# Reading an antibody interface on 5-carboxymethyl-2-hydroxymuconate isomerase

The target, 5-carboxymethyl-2-hydroxymuconate isomerase from Microbulbifer: MPHCVIHCPSVFIKEVDISALMTAVYHAAESSGLFKQGDIKVRIMPTEYYLVGHTSAVFAHLECSLLSGRTLEQRQNLSQLLTKAMCESLPGVETLSVEVREIVKSAYCNREALEVTDK

The starting antibody Fv, heavy and light chains: VH: QVQLQQSGPGLVKPSQTLSLTCGISGDSVSSSDSAWNWLRQSPSRGLEWLGRTYFLKKWSNDYAVSMKSRITINPDTSRNQFSLQLNSVTPEDTAVYYCARAYDYLGGGNYDALDVWGRGTLVTVSS VL: QSVLTQPPSASGTPGQRVTISCSGSSSLIEDGEVNWYQQVPGKPPKLLIYYDIRRPSGVSDRFSGSKSGTSASLAISGLQSEDEADYYCEALDVELNALVFGGGTKLTVL

The two are predicted to dock like this:
Amino acid sequence: MPHCVIHCPSVFIKEVDISALMTAVYHAAESSGLFKQGDIKVRIMPTEYYLVGHTSAVFAHLECSLLSGRTLEQRQNLSQLLTKAMCESLPGVETLSVEVREIVKSAYCNREALEVTDK
Amino acid sequence: QVQLQQSGPGLVKPSQTLSLTCGISGDSVSSSDSAWNWLRQSPSRGLEWLGRTYFLKKWSNDYAVSMKSRITINPDTSRNQFSLQLNSVTPEDTAVYYCARAYDYLGGGNYDALDVWGRGTLVTVSS
Amino acid sequence: QSVLTQPPSASGTPGQRVTISCSGSSSLIEDGEVNWYQQVPGKPPKLLIYYDIRRPSGVSDRFSGSKSGTSASLAISGLQSEDEADYYCEALDVELNALVFGGGTKLTVL
Repeated sequence: MPHCVIHCPSVFIKEVDISALMTAVYHAAESSGLFKQGDIKVRIMPTEYYLVGHTSAVFAHLECSLLSGRTLEQRQNLSQLLTKAMCESLPGVETLSVEVREIVKSAYCNREALEVTDK
Repeated sequence: QVQLQQSGPGLVKPSQTLSLTCGISGDSVSSSDSAWNWLRQSPSRGLEWLGRTYFLKKWSNDYAVSMKSRITINPDTSRNQFSLQLNSVTPEDTAVYYCARAYDYLGGGNYDALDVWGRGTLVTVSS
Repeated sequence: QSVLTQPPSASGTPGQRVTISCSGSSSLIEDGEVNWYQQVPGKPPKLLIYYDIRRPSGVSDRFSGSKSGTSASLAISGLQSEDEADYYCEALDVELNALVFGGGTKLTVL
């Protein structure tokens, strides 16, 4: 954790520098001071079929999932940092949003946590 | 094996500053996997969290609201230790003081569970 | 001011199952995670359960944690004389970035 998943039209793969977009999101998450560098994950989820209202206008939406235990102020600051990075990377995209979601720690597991509790 | 070694005087006069040190072996005070806590325990107050220090891109401190005006917790990377200073002590500050590590088990920058504890230091505040 | 409430004492006989409760606000218990510590007299606390249900390596599976609403519970099955100790629950007050401990429960094995 965290996982930063960028949803966008599939046409962005050919028309946007997606490596630069992912890097900007990575650095925005890092600048929040909430995460270790090696824990931050960023990926693109291209979408072939979508509507924005009744149109095919382009969109971008970032889902940032993080573990519980952050204040509302910390989550608001993170959402603003991520939104700024998204806006700067995608200046022509008017429909642009970021969601910060908490994951319940007691229901979350990974390889490292499993190895610590072996036996 | 991570181990914590506490040191400091066991007797402090009222209005003076309580100072304790916790040495770390098997981990680094600057590790982003860990946070470094001070706690105390007395018959009248039970087990009480005082504050912590940790490093995520920068050093941060969190202090109990009741302690914010009097407490300082500092890391010392060169000696691999961290300290507690509690100013203007009174007899109500008499307690066994513990240092403890919280480890980031889930890799998300969360330091909520205290998995390694020092042996404790009885500090008596008396004239 | 966040508070976690535990019964001051509990008791059982060897081989029985005993539960120790911990209650608090929804933000501490229901929306958060509860840790449990065992303290044998004269020793520091030892982490027993973390994040409601997880056991650290070396902790017997006779110890289990659970949570329902604003109440968390520590269960000890197959009670042994060595389980006689003080037990503390703990949770994070997220808004204050502060750890909060319950008052502790003294477990007596009869």

The site combines the target's loop around K36, its L67 to T71 segment, and a stretch of helices and loops from K105 to V116. Heavy CDR-H3 reaches all three, and the target's K36 and K105 form salt bridges with acidic antibody residues. Numbering is sequential along each chain. Antibody residues are marked heavy or light, and unmarked residues belong to the target.

Every structure and outcome here is a computer prediction, with no laboratory measurement behind it. Each variant is compared with the parent sequence, the best design up to that point.

## CDR-H3 and the surrounding loops

We begin with heavy L to Y at position 56, heavy N to E at position 110, and light V to D at position 94. Heavy L56 lies against L34 and K36, heavy N110 touches L67 and K105 and hydrogen-bonds to R70, and light V94 covers G69 to T71. Predicted affinity falls sharply. The variant cannot be placed reliably on the target, so contacts offer no explanation.

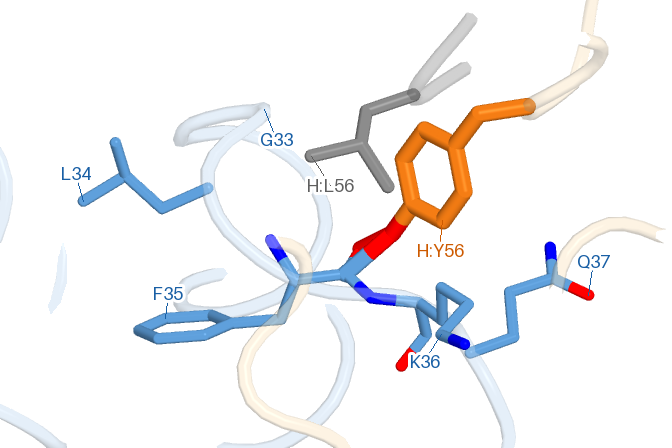
Heavy L to Y at position 56 near the target's L34 and K36, with the old side chain gray, the new one orange and target residues blue. Throughout, dashed lines are the polar contacts of just the one model drawn; the text goes by what most predictions agree on, which may be fewer bonds.

The next variant has heavy G to W at position 107 and light R to E at position 54. The glycine only grazes M1, K36 and D39, while the arginine hydrogen-bonds to the backbone of Y108. This pair is inferior by the score, and its placement is also uncertain. Tryptophan may be too bulky, or the loss may come from glutamate, which cannot donate arginine's hydrogen bond.

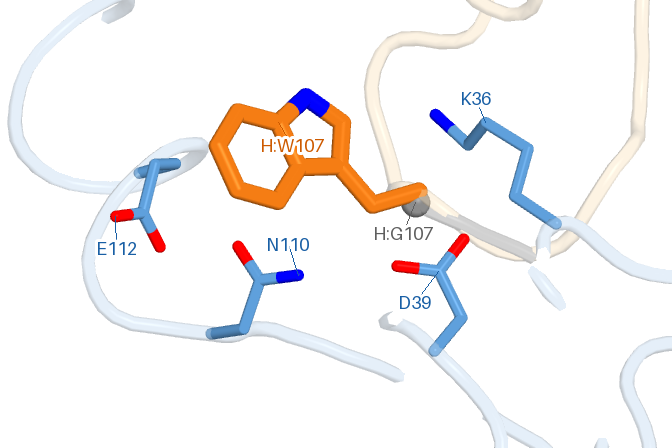
Heavy G to W at position 107, with the target's K36, D39 and E112.

Now take heavy S to I at position 32, Y to G at position 105, and G to D at position 108. The old residues touch K36, V116 and, through a backbone hydrogen bond, R70, respectively. The modelled interaction gets weaker. With no dependable structure, the cause stays open, and the starting design remains the parent sequence.

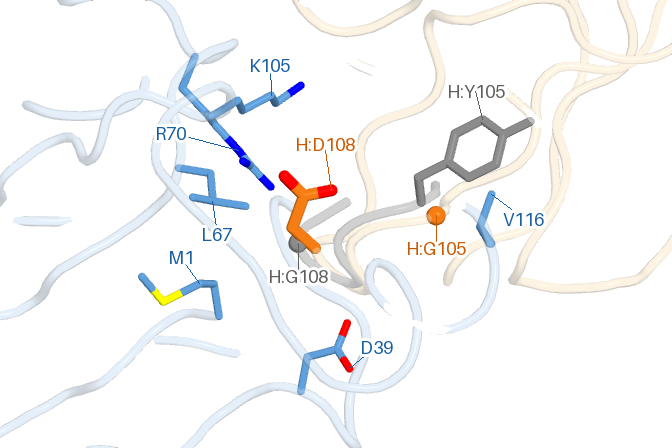
Heavy G to D at position 108 and Y to G at position 105, with the target's L67, R70 and V116.

Within heavy CDR-H3, another variant combines Y to I at position 105, G to M at position 107, and N to Q at position 110. The tyrosine rests on V116, the glycine has little contact, and the asparagine bonds to R70 beside L67 and K105. The variant comes out ahead in the prediction and becomes the parent sequence.

Heavy M107 makes a backbone-to-backbone hydrogen bond with M1 and lies against E112. Heavy Q110 rests on R70 and K105 and hydrogen-bonds to the latter. Heavy I105 makes only faint contact, and light L92 loosens from G69. Longer, flexible side chains at heavy 107 and 110 may fill the site better, though no substitution can be credited alone.

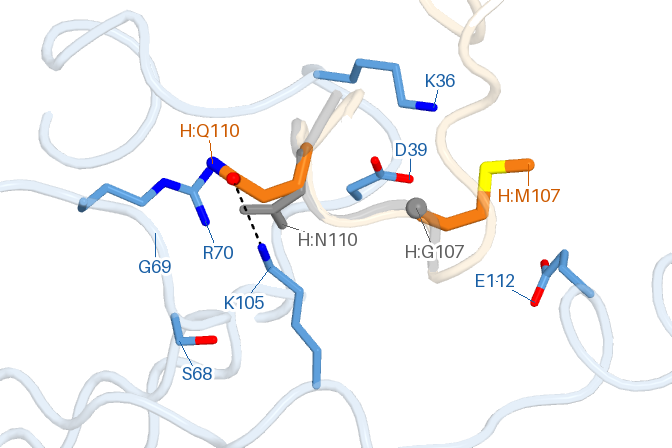
Heavy N to Q at position 110 and G to M at position 107, with the target's R70, K105 and E112.

## CDR-L3 and CDR-H2

Light L to N at position 92 replaces a leucine that now just brushes G69. The substitution is predicted to be harmless but brings no gain, so the leucine stays. Asparagine finds no lasting partner, which suggests that this position contributes little.

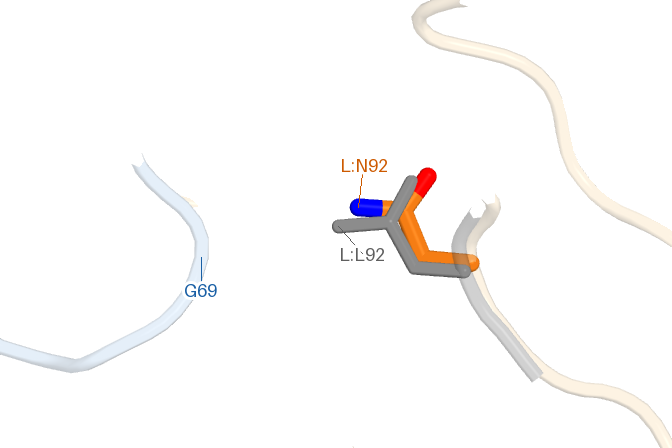
Light L to N at position 92, beside the target's G69.

In heavy CDR-H2, consider K to Q at position 57 with S to R at position 60. The lysine leans on E30, and the serine has no consistent contact. Predicted affinity rises, and both are carried forward. Heavy Q57 hydrogen-bonds to the backbone of E30 and F35, and heavy R60 to that of G33. Where a helix gives way to a loop, backbone groups are often left available, which plausibly suits these long polar side chains.

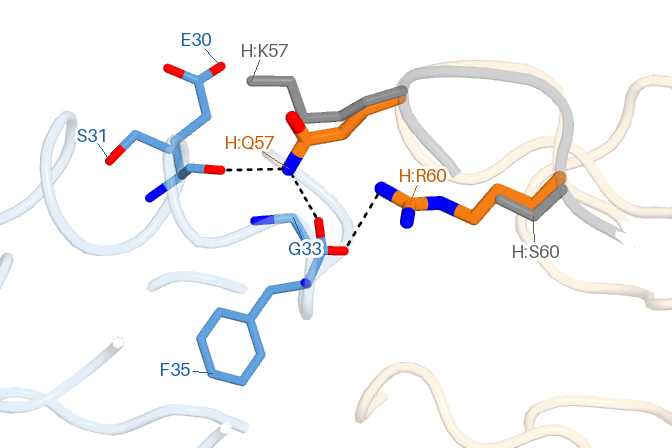
Heavy K to Q at position 57 and S to R at position 60, with the target's E30, G33 and F35.

## Along CDR-H3

Heavy G to A at position 109 adds a methyl group to a residue that skims L34 and R70. It is predicted to be helpful and joins the parent sequence. The alanine also comes near F35 and K36, but every contact remains faint. Since alanine restricts the backbone more than glycine, it may steady the loop or simply fill a small gap.

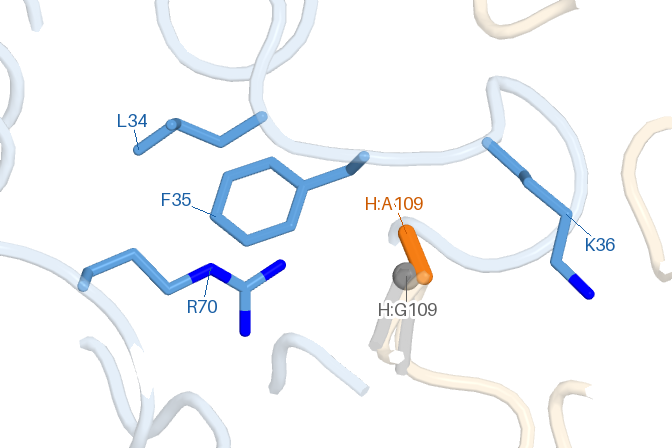
Heavy G to A at position 109, with the target's L34, F35, K36 and R70.

Heavy L to V at position 106 comes with light Y to P at position 50. The leucine nestles among L67, K105 and Y108, its backbone bonded to N110, while the framework tyrosine grazes A113, V116 and T117. The variant is far inferior by the score.

Valine keeps the backbone bond but lies against E112 and A113 instead, and proline has no stable contact. The bonds from heavy M107 to M1 and light E33 to S68 disappear, although others form nearby. Valine may be too short for leucine's niche, and proline may distort the framework.

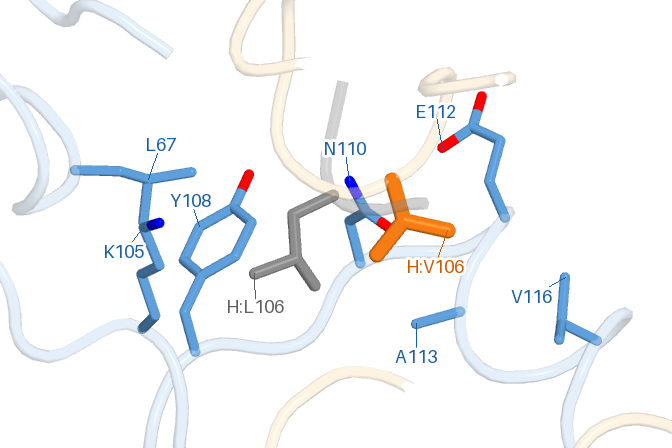
Heavy L to V at position 106, with the target's L67, K105, Y108, E112 and A113.

Heavy M to N at position 107 replaces the residue that touches E112 and bonds to the backbone of M1. Predicted affinity is essentially unchanged, and methionine is retained. Asparagine preserves the backbone bond and hydrogen-bonds to K36 and E112. Polar contacts apparently compensate for methionine's packing without surpassing it, perhaps because polar groups must first shed water.

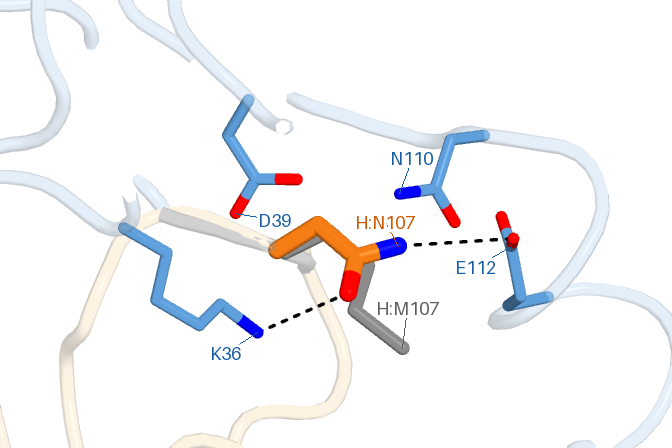
Heavy M to N at position 107, with the target's K36 and E112.

Heavy G to D at position 108 returns, now with heavy A to G at position 113. The glycine's backbone bonds to R70, and the alanine makes no regular contact. The variant comes out behind in the prediction.

Aspartate keeps that bond and touches L67, but forms no salt bridge with R70. Heavy Q110 trades its L67 contact and K105 bond for a bond to the S68 backbone, and light V94 leaves R70. Aspartate may crowd its neighbours, or the new glycine, itself out of contact, may loosen the loop.

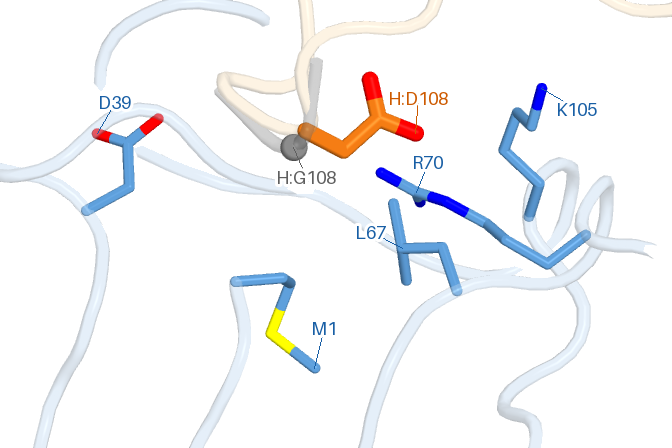
Heavy G to D at position 108, with the target's L67, R70 and K105.

## Light-chain contacts and their heavy-chain partners

Next come heavy L to G at position 56 and light R to H at position 54. In this parent sequence the leucine lies on F35 and K36, and the arginine bonds to the backbone of S106 and Y108. The modelled interaction gets much weaker. Glycine loses the packing, and histidine keeps only the S106 bond. Both are shorter than what they replace, so lost reach is a likely cause on either side.

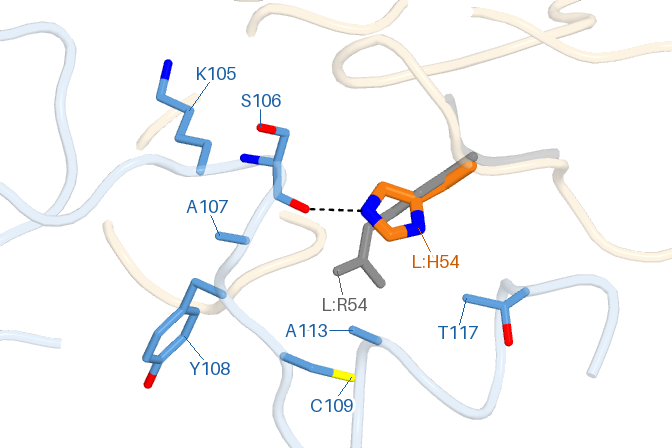
Light R to H at position 54, with the target's S106 and Y108.

Light P to F at position 56 enlarges a residue that hardly reaches V116. The score is about level, and proline stays. Phenylalanine settles against V116, and light Y50 gains a hydrogen bond to T117. Extra contact at this edge seems to be worth little.

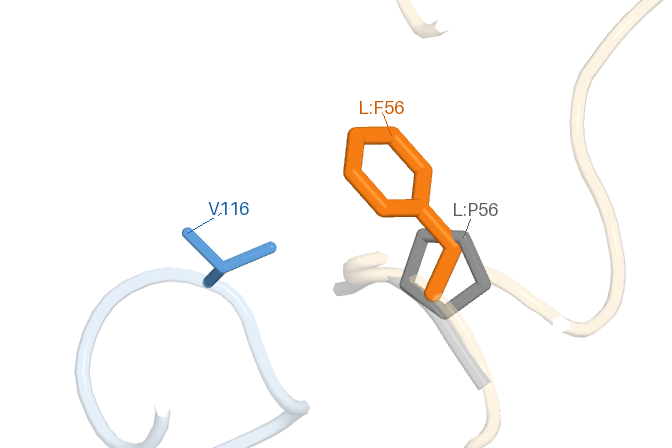
Light P to F at position 56, beside the target's V116.

Heavy L to T at position 106 is paired with light Y to F at position 51. The leucine sits among L67, K105 and Y108, and the tyrosine rests on K105 and S106. Predicted affinity falls steeply.

Both new residues keep the old partners, so their own contacts do not explain the drop. Elsewhere, heavy L56 leaves F35, heavy M107 loses its M1 bond, and heavy Q110 leaves L67. The smaller, polar threonine may seat CDR-H3 differently, though the missing tyrosine hydroxyl could also matter.

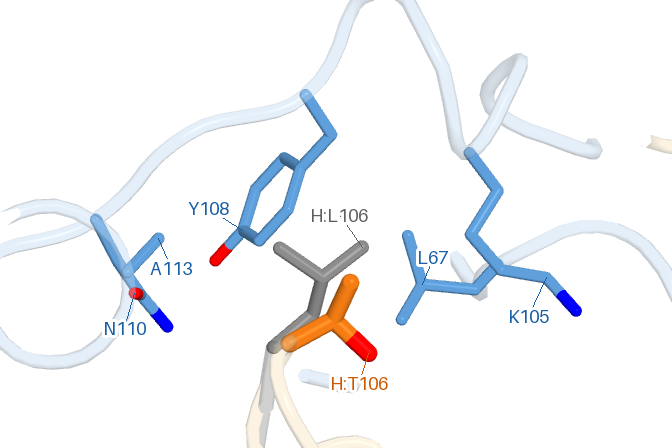
Heavy L to T at position 106, with the target's L67, K105 and Y108.

On the light chain, R to L at position 55 accompanies V to D at position 94. The arginine has no persistent contact, whereas the valine spans G69, R70 and T71. The pair is predicted to be harmful. Leucine merely brushes T117, and aspartate retains only G69. Lost nonpolar packing is a plausible cause, as no salt bridge to R70 replaces it.

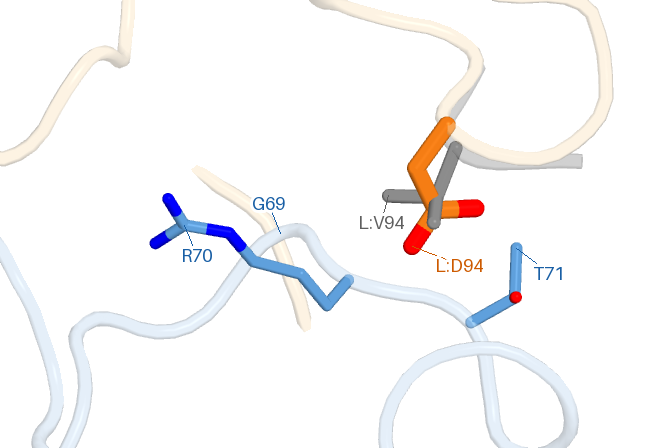
Light V to D at position 94, with the target's G69, R70 and T71.

Heavy L to A at position 106 is combined with light E to D at position 33. The leucine contacts L67, K105 and Y108, while the glutamate hydrogen-bonds to S68 and forms a salt bridge with K105. This variant comes out far behind in the prediction.

Alanine scarcely reaches the target, and aspartate keeps the salt bridge but loses S68. Heavy L56 leaves F35, heavy I105 leaves A113, and heavy M107 loses its M1 bond. That bond vanishes in every variant that shrinks heavy 106, suggesting that leucine positions the loop, although a second substitution is always present.

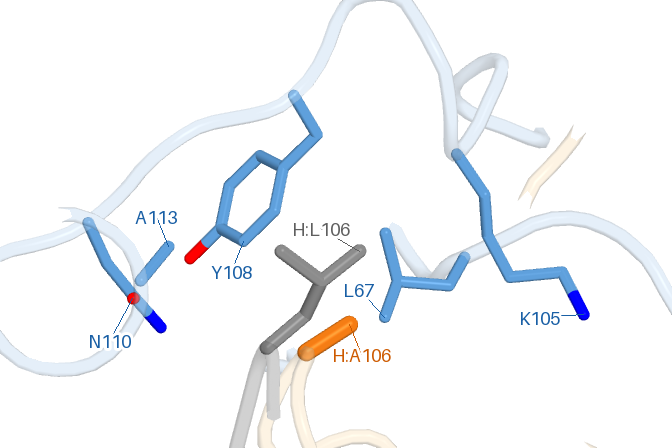
Heavy L to A at position 106, with the target's L67, K105 and Y108.

## The whole interface

The best design is the parent sequence established by heavy G to A at position 109. It also carries heavy Q57, R60, I105, M107 and Q110, with the light chain unchanged. It is far superior to the start by the score, and its interface is predicted with confidence.

Its sequence: VH: QVQLQQSGPGLVKPSQTLSLTCGISGDSVSSSDSAWNWLRQSPSRGLEWLGRTYFLQKWRNDYAVSMKSRITINPDTSRNQFSLQLNSVTPEDTAVYYCARAYDILMGAQYDALDVWGRGTLVTVSS VL: QSVLTQPPSASGTPGQRVTISCSGSSSLIEDGEVNWYQQVPGKPPKLLIYYDIRRPSGVSDRFSGSKSGTSASLAISGLQSEDEADYYCEALDVELNALVFGGGTKLTVL

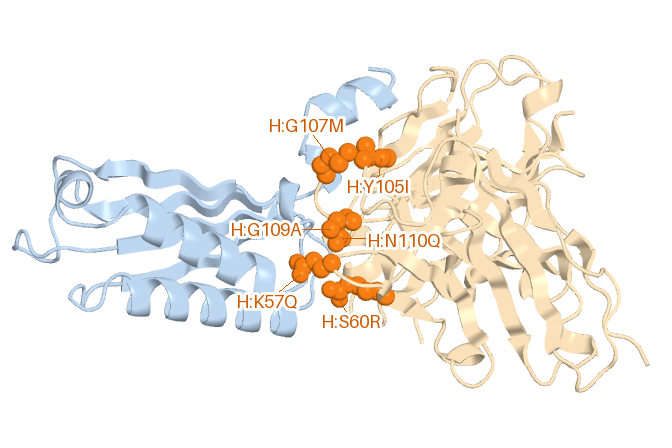
The final complex, with the target pale blue, the antibody pale orange and side chains that differ from the start as orange spheres.

## What this target wants

The predictions favor a nonpolar anchor surrounded by polar contacts. Heavy L106 fits among L67, K105 and Y108, heavy L56 covers F35 and K36, and light V94 covers G69 to T71. Acidic residues meet the target's lysines: heavy D33 and D104 pair with K36, and heavy D112 and light E33 with K105. Of these acids, only light E33 is varied here.

Long hydrogen-bond donors at heavy 57 and 60 and light 54 suit the target's backbone, and glutamine at heavy 110 reaches K105. Alanine is preferred to glycine at heavy 109. Heavy 107 accepts methionine or asparagine, while the substitutions at light 92 and 56 make little difference.

The predictions discourage shrinking heavy L106, replacing heavy L56 or light R54, and putting aspartate at heavy 108 or light 94 merely because R70 is near. Each warning rests on variants with several substitutions, so it describes a recurring pattern whose individual causes remain unproven.